# Designing an antibody Fv against a Ruegeria phosphopantetheine-binding protein

The target is a phosphopantetheine-binding protein from Ruegeria.

Target sequence: MEKRPTLETIRKDVLSFLDDVPDDHENLLDYGLNSIEFMTLVARWEAKGIRADFNSLARNPTMGAILSVLGDQLAAAGDLIDG

Starting Fv, numbered sequentially along each chain: VH: EVQLQESGPSLVKPSQTLSLTCSVTGDSVRRKAWSWIRKFPGNKLEYMGYIKSRGPELYHPSLKSRISITRDTSKNQYYLQLNSVTTEDTATYYCASMSLSVWGAGTTVTVSS VL: DIVLTQSPATLSVTPGDSVSLSCRASQSVVMMLHWYQQKSHESPRLLIKYADQLESGIPSRFSGSGSGTDFTLSINSVETEDFGMYFCQQTLSLPFTFGGGTKLEIK

Here is the predicted structure of the unmutated complex.
């Protein structure tokens, strides 16, 4: 897949490990996203060209924090290659 | 406010099965992931495992052959079963949220003849 | 298994003292290291998550530092309510392991 990820794609990726939708401020670990699954997500995003720093994301494992960090990165890249 | 409370026997005979219940109020057993931890005499803590709705339960490798964590979402409860207990399973047992931010009060189980 | 070694095993202090408790991991846990307090007749209480993040509702006199293999819990100006057991825990790999604990007691 050569399509670049969007914030909606990132949200769906996280939700794919969960049976329910947490509020954006809730701890994803309490919804069952363990460190192995989280590293899998980071690896998936890195394969799509996102610099997803596991340490930075793991320190505040909420949907809101993930979307904020990765959204800033996607905007800063300025390289939303023709999608 | 989330509250967790363990219940079950305080005395179990060797070779029997230890069965404990965690009752959860103020949160959902179905929606979230939940843990069992125990504390041995001498202040040694052991993370026993957790249950969540998606994916397999996850157990401490040394317990994998005799532990089972299950749930009943209609009662908003989850359970610990530990088979073939010995005196070395004497401990205080805690239920907790998966992040360990919320803990039950704990229940002391003695395994003795 | 990742072994967490806490030192000292017992720390005797007077209220008002500032103290540091050590947790050393047998291999890097990055920052997947958490600190808990357990007072007599109470359940463990999460103090610090991910090495240095203060849990909501925990007094600011508690702080954490470190990464990799060496971690420190600091208490600035110990209060009488702080006496009890302190445990570190790693959540990088199974089994998730706890340290053996440090007992903080009144001198």
């Amino acid at each position: 897949m050569e399509k670049r990820p969007t914030l909606e794609t990132i949200r769906k990726d996280v939700l794919s490990f969960l049976d329910d939708v947490p509020d954006d401020h809730e701890n994803l670990l309490d919804y069952g996203l363990n460190s192995i699954e989280f590293m899998t997500l980071v690896a998936r995003w890195e394969a799509k060209g996102i610099r997803a720093d596991f340490n930075s994301l793991a320190r505040n494992p909420t949907m809101g924090a993930i979307l904020s960090v990765l959204g800033d990165q996607l905007a800063a890249a300025g390289d939303l290659i023709d999608g | 406010e989330v509250q967790l409370q363990e219940s079950g026997p305080s005395l179990v005979k060797p070779s029997q099965t230890l069965s404990l219940t965690c009752s959860v109020t103020g949160d959902s057993v179905r929606r979230k992931a939940w843990s069992w931890i125990r504390k041995f005499p001498g202040n040694k803590l052991e993370y026993m495992g957790y249950i969540k709705s998606r994916g397999p339960e996850l157990y401490h490798p040394s317990l994998k052959s005799r532990i089972s964590i299950t749930r009943d979402t209609s009662k908003n409860q989850y359970y610990l079963q530990l088979n073939s207990v010995t005196t070395e399973d004497t401990a205080t047992y805690y239920c907790a949220s998966m992040s360990l931010s919320v803990w039950g009060a704990g229940t002391t189980v003695t395994v003795s003849s | 298994d990742i072994v967490l070694t806490q030192s000292p095993a017992t720390l005797s202090v007077t209220p008002g003292d500032s103290v540091s408790l050590s947790c050393r991991a047998s291999q890097s846990v990055v920052m997947m290291l958490h600190w808990y307090q357990q007072k007599s007749h109470e359940s463990p209480r999460l103090l610090i998550k991910y090495a240095d993040q203060l849990e909501s509702g925990i007094p600011s006199r508690f702080s954490g530092s470190g990464s990799g293999t060496d971690f420190t819990l600091s208490i600035n100006s110990v209060e009488t309510e702080d006496f009890g057991m302190y445990f570190c825990q790693q959540t990088l790999s199974l089994p998730f392991t706890f340290g053996g604990g440090t007992k903080l007691e009144i001198k």

All structures and binding effects here are computed predictions, untested by experiment.

## Light CDR1 and CDR3

The first design combines light Val30Trp and light Leu92Phe. The valine only grazes target Asn55, and the leucine only grazes target Ser35. Computed binding goes up, making this the baseline that later edits build on.

Trp30 packs against target Phe54 and Asn55, while Phe92 rests on target Met39 and hydrogen-bonds to Ser35 through its backbone. The larger rings probably cover hydrophobic surface that was out of reach, though their separate contributions are unknown.

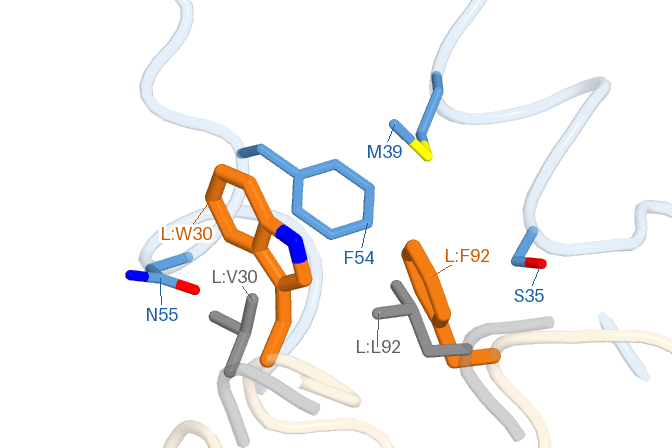
Light Val30Trp and Leu92Phe beside target Ser35, Met39, Phe54 and Asn55, with old side chains gray, new ones orange and target residues blue. Here and below, any dashes link polar atoms that lie close in one sampled model; only those that persist from model to model count as bonds in the text.

## Heavy CDR2 and its neighbors

Heavy Arg54Ser replaces an arginine that forms a salt bridge with target Asp19, packs on Phe17 and Asp19, and hydrogen-bonds to the backbone of Ser16 and Leu18. Computed binding holds steady, so the baseline stays. Serine hydrogen-bonds to Asp19 through both side chain and backbone, which may make up for the lost charge.

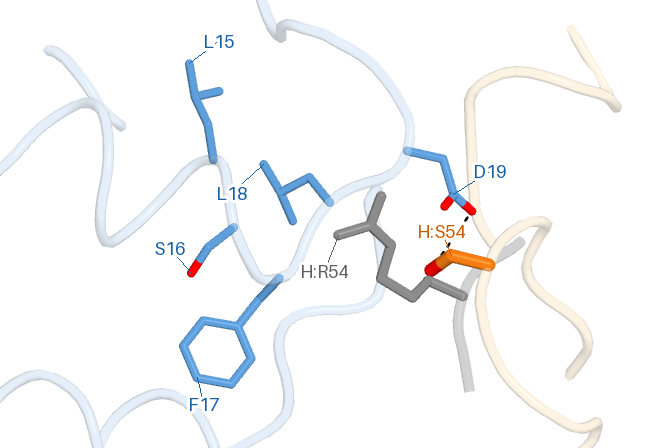
Heavy Arg54Ser beside target Ser16, Phe17, Leu18 and Asp19.

Heavy Lys52Arg alters a lysine that pairs with target Glu37, lies against Gly32 and hydrogen-bonds to its backbone. The edit is expected to help, and it joins the baseline. Arginine keeps the same partners, while heavy Tyr50 gains a hydrogen bond to target Asn34 and heavy Ser53 loses one to Asp19. Its broader charged group may fit better, but the contacts offer no clear explanation.

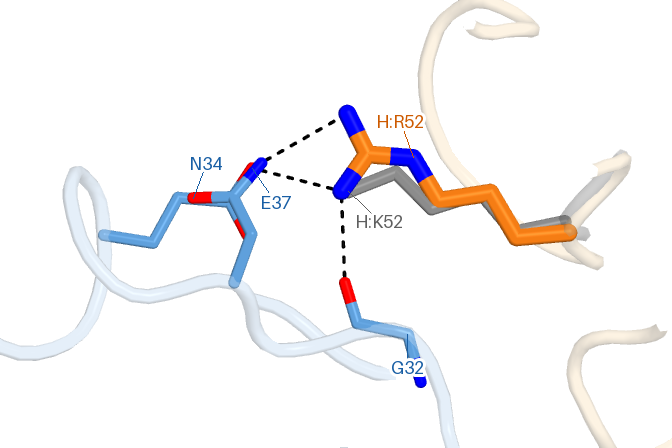
Heavy Lys52Arg beside target Gly32, Asn34 and Glu37.

Heavy Arg54Phe again removes the salt bridge to target Asp19 and the bonds to the nearby backbone. Computed binding is about the same, and arginine stays. The ring settles against target Phe17, Gly32 and Glu37, so new packing may offset the polar losses.

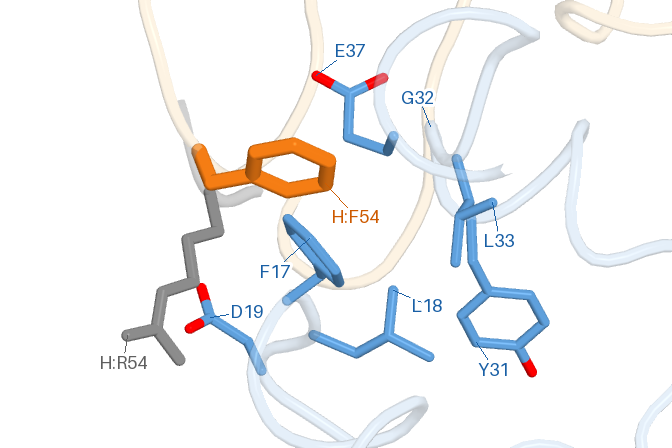
Heavy Arg54Phe beside target Phe17, Asp19, Gly32 and Glu37.

The next design pairs heavy Arg54Leu, at that same Asp19 contact, with heavy Ser99Phe in CDR3. Ser99 packs on target Leu29 and hydrogen-bonds to Asp30 through side chain and backbone. Computed binding goes down sharply, and the pair is dropped.

The model cannot place the antibody reliably, so there are no new contacts to read. Since position 54 has tolerated very different residues, the likelier culprit is a bulky ring crowding the serine's polar site, though neither edit is tested alone.

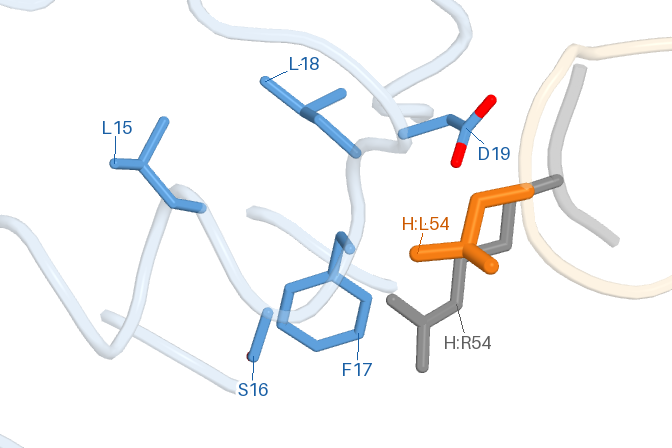
Heavy Arg54Leu beside target Ser16, Phe17, Leu18 and Asp19.

Heavy Arg54Lys keeps a positive charge by target Asp19. It comes with light Phe92Thr, which replaces a ring that in this baseline packs on target Met39 and Phe54. Together they are expected to hurt, and neither is kept.

Lys54 still bonds to the Ser16 backbone but forms no salt bridge. Thr92 merely brushes Ser35, Ile36 and Met39, and heavy Ser99 and light Thr91 lose their packing on target Leu29. Reduced hydrophobic contact is a plausible cause.

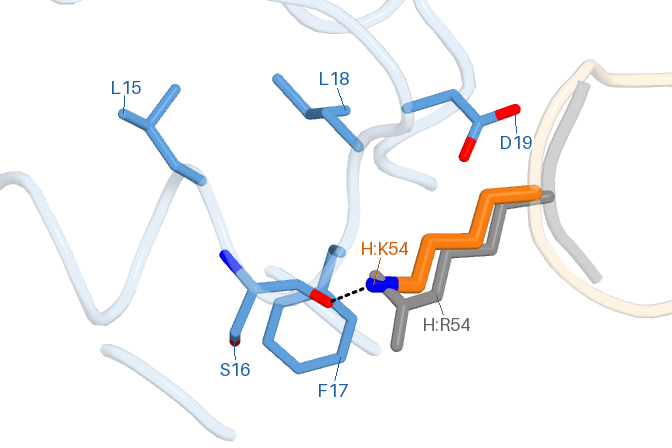
Heavy Arg54Lys beside target Ser16, Phe17, Leu18 and Asp19.

## The CDR1 loops and their light-chain neighbors

Heavy Arg31Val and light Tyr50Arg arrive together. Arg31 forms a salt bridge with target Asp20 and a hydrogen bond to target Tyr31. Light Tyr50 hydrogen-bonds to target Asn27 and packs on Arg59 and Pro61. Computed binding goes down, leaving the baseline in place.

Val31 touches Asp20 and Tyr31 without bonding to either. Arg50 keeps the packing and bonds to the Arg59 backbone, but gives up Asn27. Either the lost polar bonds or a positive charge next to target Arg59 could be responsible.

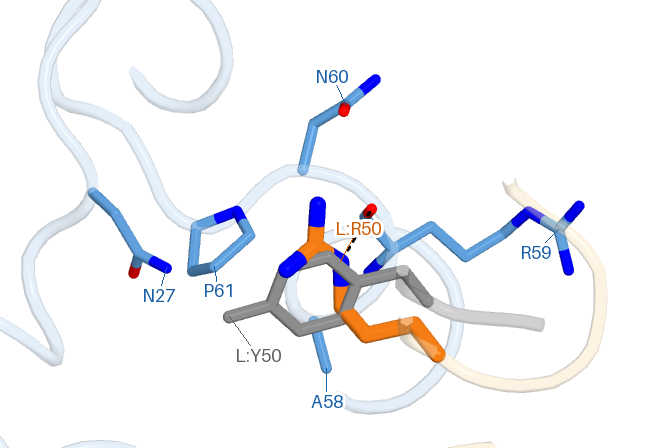
Light Tyr50Arg beside target Asn27, Arg59 and Pro61.

Light Trp30Lys and light Phe92Ser exchange the rings covering target Met39, Phe54 and Asn55 for polar side chains. This design is expected to hurt binding and is set aside. Lys30 only skims Met39, and Ser92 only skims Ile36 and Met39. As with the earlier edits at these positions, the result suggests that this patch favors large nonpolar partners.

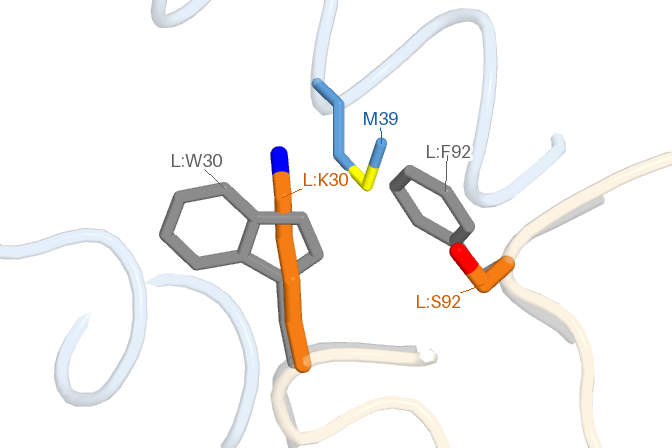
Light Trp30Lys and Phe92Ser near target Met39, with the old binder superimposed on the new pose.

## The target stretch from Leu29 to Glu37

Heavy Arg52Leu removes the bonds to target Glu37 and Gly32, while heavy Ser97Val replaces a serine that hardly reaches target Asp30. Computed binding shows little change, and the baseline is retained.

Leu52 has only slight contact with Gly32, but Val97 packs on Asp30, and heavy Arg31 gains a salt bridge to target Glu26. Gains may be masking losses, or the Glu37 salt bridge may matter less than it appears to.

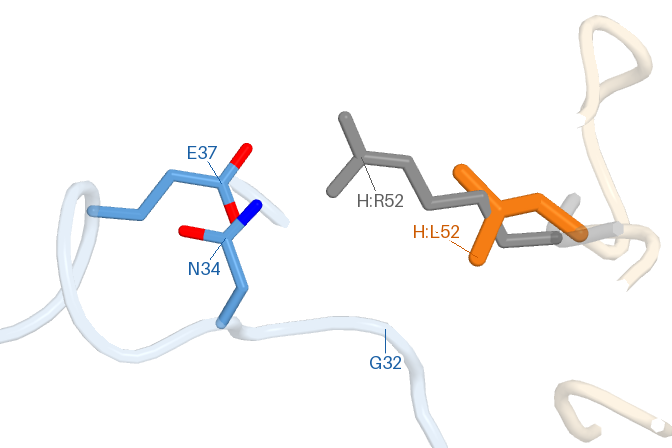
Heavy Arg52Leu beside target Gly32, Asn34 and Glu37.

Light Ser93Leu enlarges a residue that makes only glancing contact with target Ser35. Computed binding goes up, and the edit is carried forward. Leucine packs against target Ile36, a good hydrophobic match that apparently outweighs the loss of heavy Tyr50's hydrogen bond to Asn34.

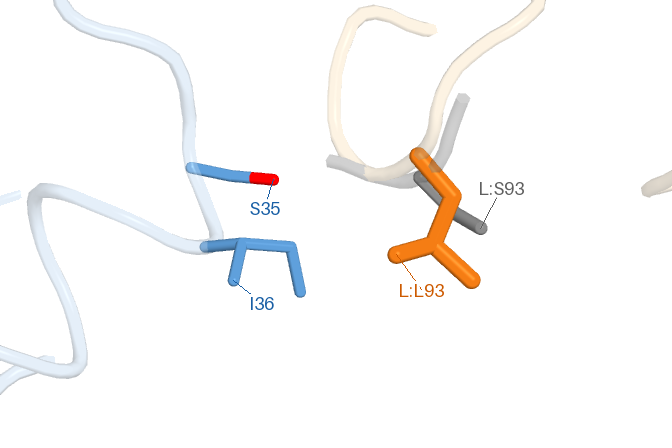
Light Ser93Leu beside target Ser35 and Ile36.

Heavy Tyr50Gln changes a residue that now only brushes target Asn34. It is expected to hurt a great deal, so tyrosine remains. Glutamine finds no stable target contact, light Leu94 loses its packing on Asn34, and light Tyr50 loses its bond to Asn27. The ring may support the neighboring loops, a role that its sparse target contacts would not reveal.

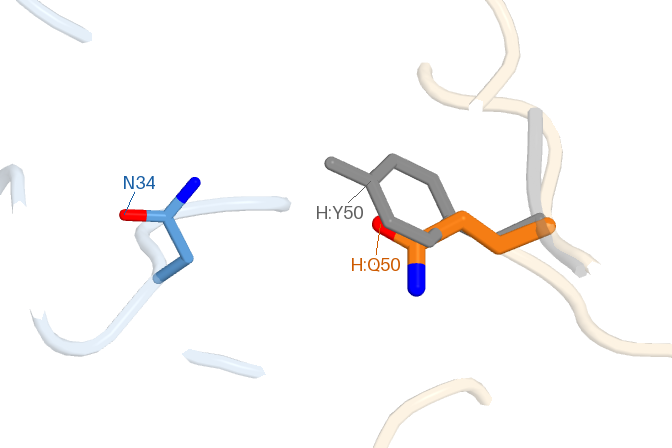
Heavy Tyr50Gln beside target Asn34.

Heavy Arg54Lys returns at the Asp19 contact, this time with light Phe96Trp, whose phenylalanine packs on target Leu29. Computed binding stays level, and the edits are not adopted.

Lys54 again lacks the salt bridge, and Trp96 still packs on Leu29. Light Leu93 and Leu94 lose their packing, perhaps offset by heavy Tyr50 bonding to Asn34 and heavy Met98 meeting Gly32. The result also points toward Phe92Thr as the cause of the earlier decline with Lys54, without proving it.

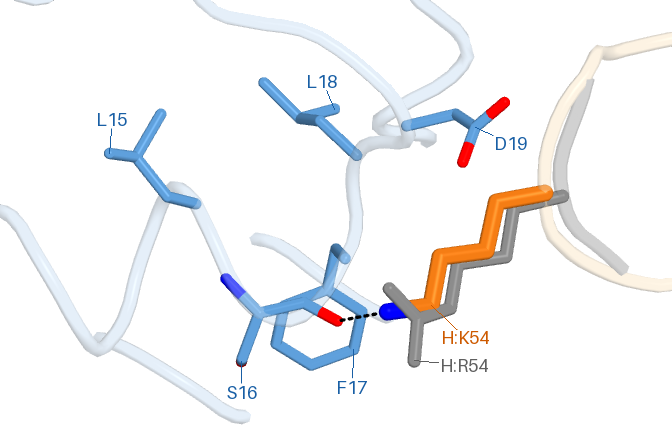
Heavy Arg54Lys beside target Ser16, Phe17, Leu18 and Asp19.

## Light CDR2, heavy CDR1 and heavy CDR2

Light Tyr50Val shortens the side chain that spans target Asn27, Arg59 and Pro61. With this edit, computed binding goes down, and the baseline stands. Valine reaches only Arg59, and light Gln53 loses its bond to that residue's backbone. Both replacements tried here lose the Asn27 bond, suggesting that tyrosine suits the site by combining a packing ring with a hydroxyl.

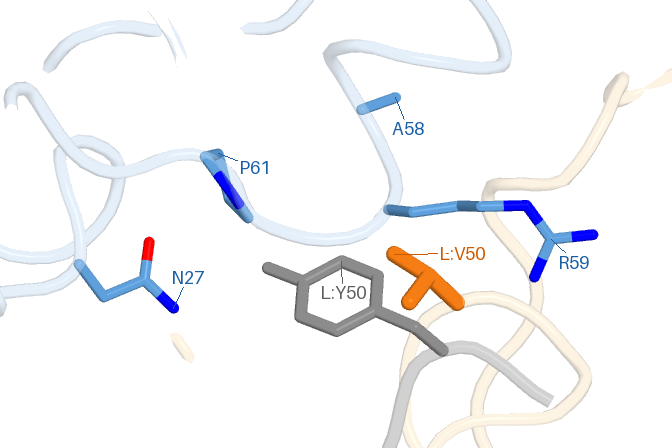
Light Tyr50Val beside target Asn27, Arg59 and Pro61.

Heavy Lys32Trp replaces a lysine that forms a salt bridge with target Glu26 and lies along target Asp30 and Tyr31. Computed binding goes down steeply, and the edit is discarded. No dependable bound arrangement emerges. A rigid, uncharged ring probably fits poorly where a slender positive side chain lay between acidic residues.

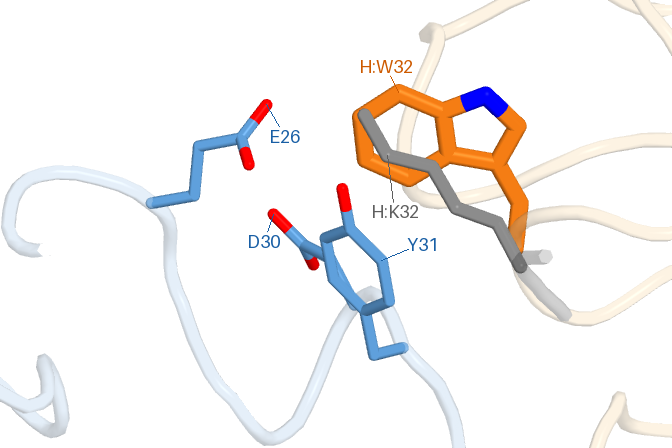
Heavy Lys32Trp beside target Glu26, Asp30 and Tyr31.

Heavy Ser28Leu changes a residue with no lasting target contact, and heavy Ser53Gly trims one that packs on target Asp19. The combination is expected to help and becomes the baseline.

Leu28 remains off the target, but the backbones of heavy Gly53 and Arg54 now hydrogen-bond to Asp19. Glycine may let the loop settle closer, although an indirect effect of Leu28 cannot be excluded. The gain comes despite heavy Asp27 moving near the like-charged target Glu26.

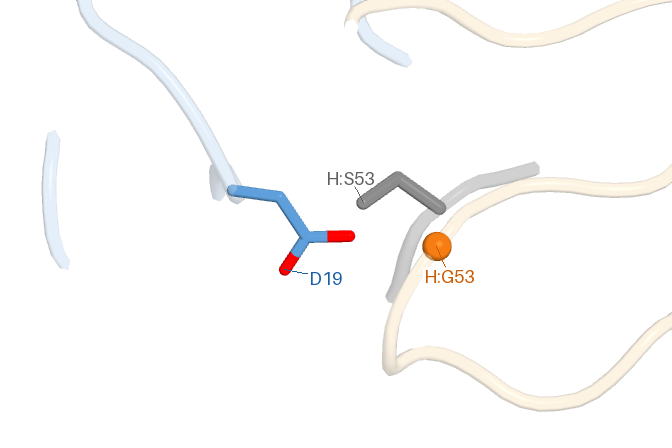
Heavy Ser53Gly beside target Asp19.

## What this target wants from a binder

The best design carries heavy Ser28Leu, Lys52Arg and Ser53Gly, with light Val30Trp, Leu92Phe and Ser93Leu. Its computed binding is far above that of the starting Fv, and its interface is modeled with confidence.

Final Fv: VH: EVQLQESGPSLVKPSQTLSLTCSVTGDLVRRKAWSWIRKFPGNKLEYMGYIRGRGPELYHPSLKSRISITRDTSKNQYYLQLNSVTTEDTATYYCASMSLSVWGAGTTVTVSS VL: DIVLTQSPATLSVTPGDSVSLSCRASQSVWMMLHWYQQKSHESPRLLIKYADQLESGIPSRFSGSGSGTDFTLSINSVETEDFGMYFCQQTFLLPFTFGGGTKLEIK

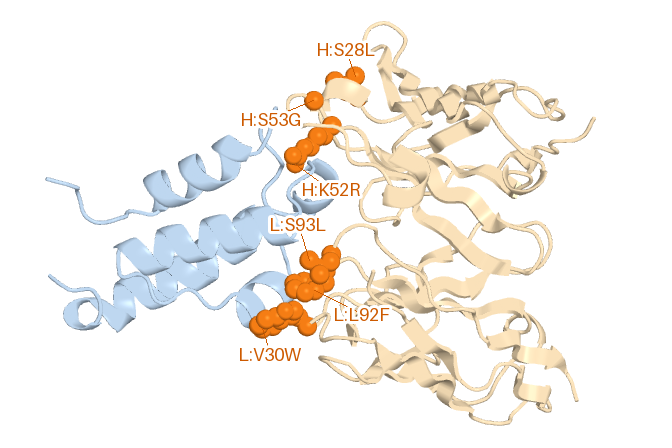
The final complex, with the target pale blue, the binder pale orange and side chains that differ from the start as orange spheres.

On the light chain, the predictions favor large hydrophobic side chains: aromatic rings at 30 and 92 over target Met39 and Phe54, and leucine at 93 against Ile36. Light 50 does best as tyrosine, linking target Asn27 to Arg59 and Pro61.

On the heavy chain, they favor positive and small polar residues facing the target's acids. Lys32 meets Glu26, while Arg31 by Asp20 and Ser99 by Asp30 look worth keeping, on evidence from paired edits only. Arginine is preferred to lysine at 52, though its salt bridge may be dispensable. Glycine at 53 appears to suit backbone bonding to target Asp19, and position 54 accepts varied chemistry.

The predictions argue against bulky rings at heavy 32 and probably 99, and against polar replacements for the rings at light 30 and 92. They also favor keeping heavy Tyr50, which seems to matter far more than its direct contacts suggest.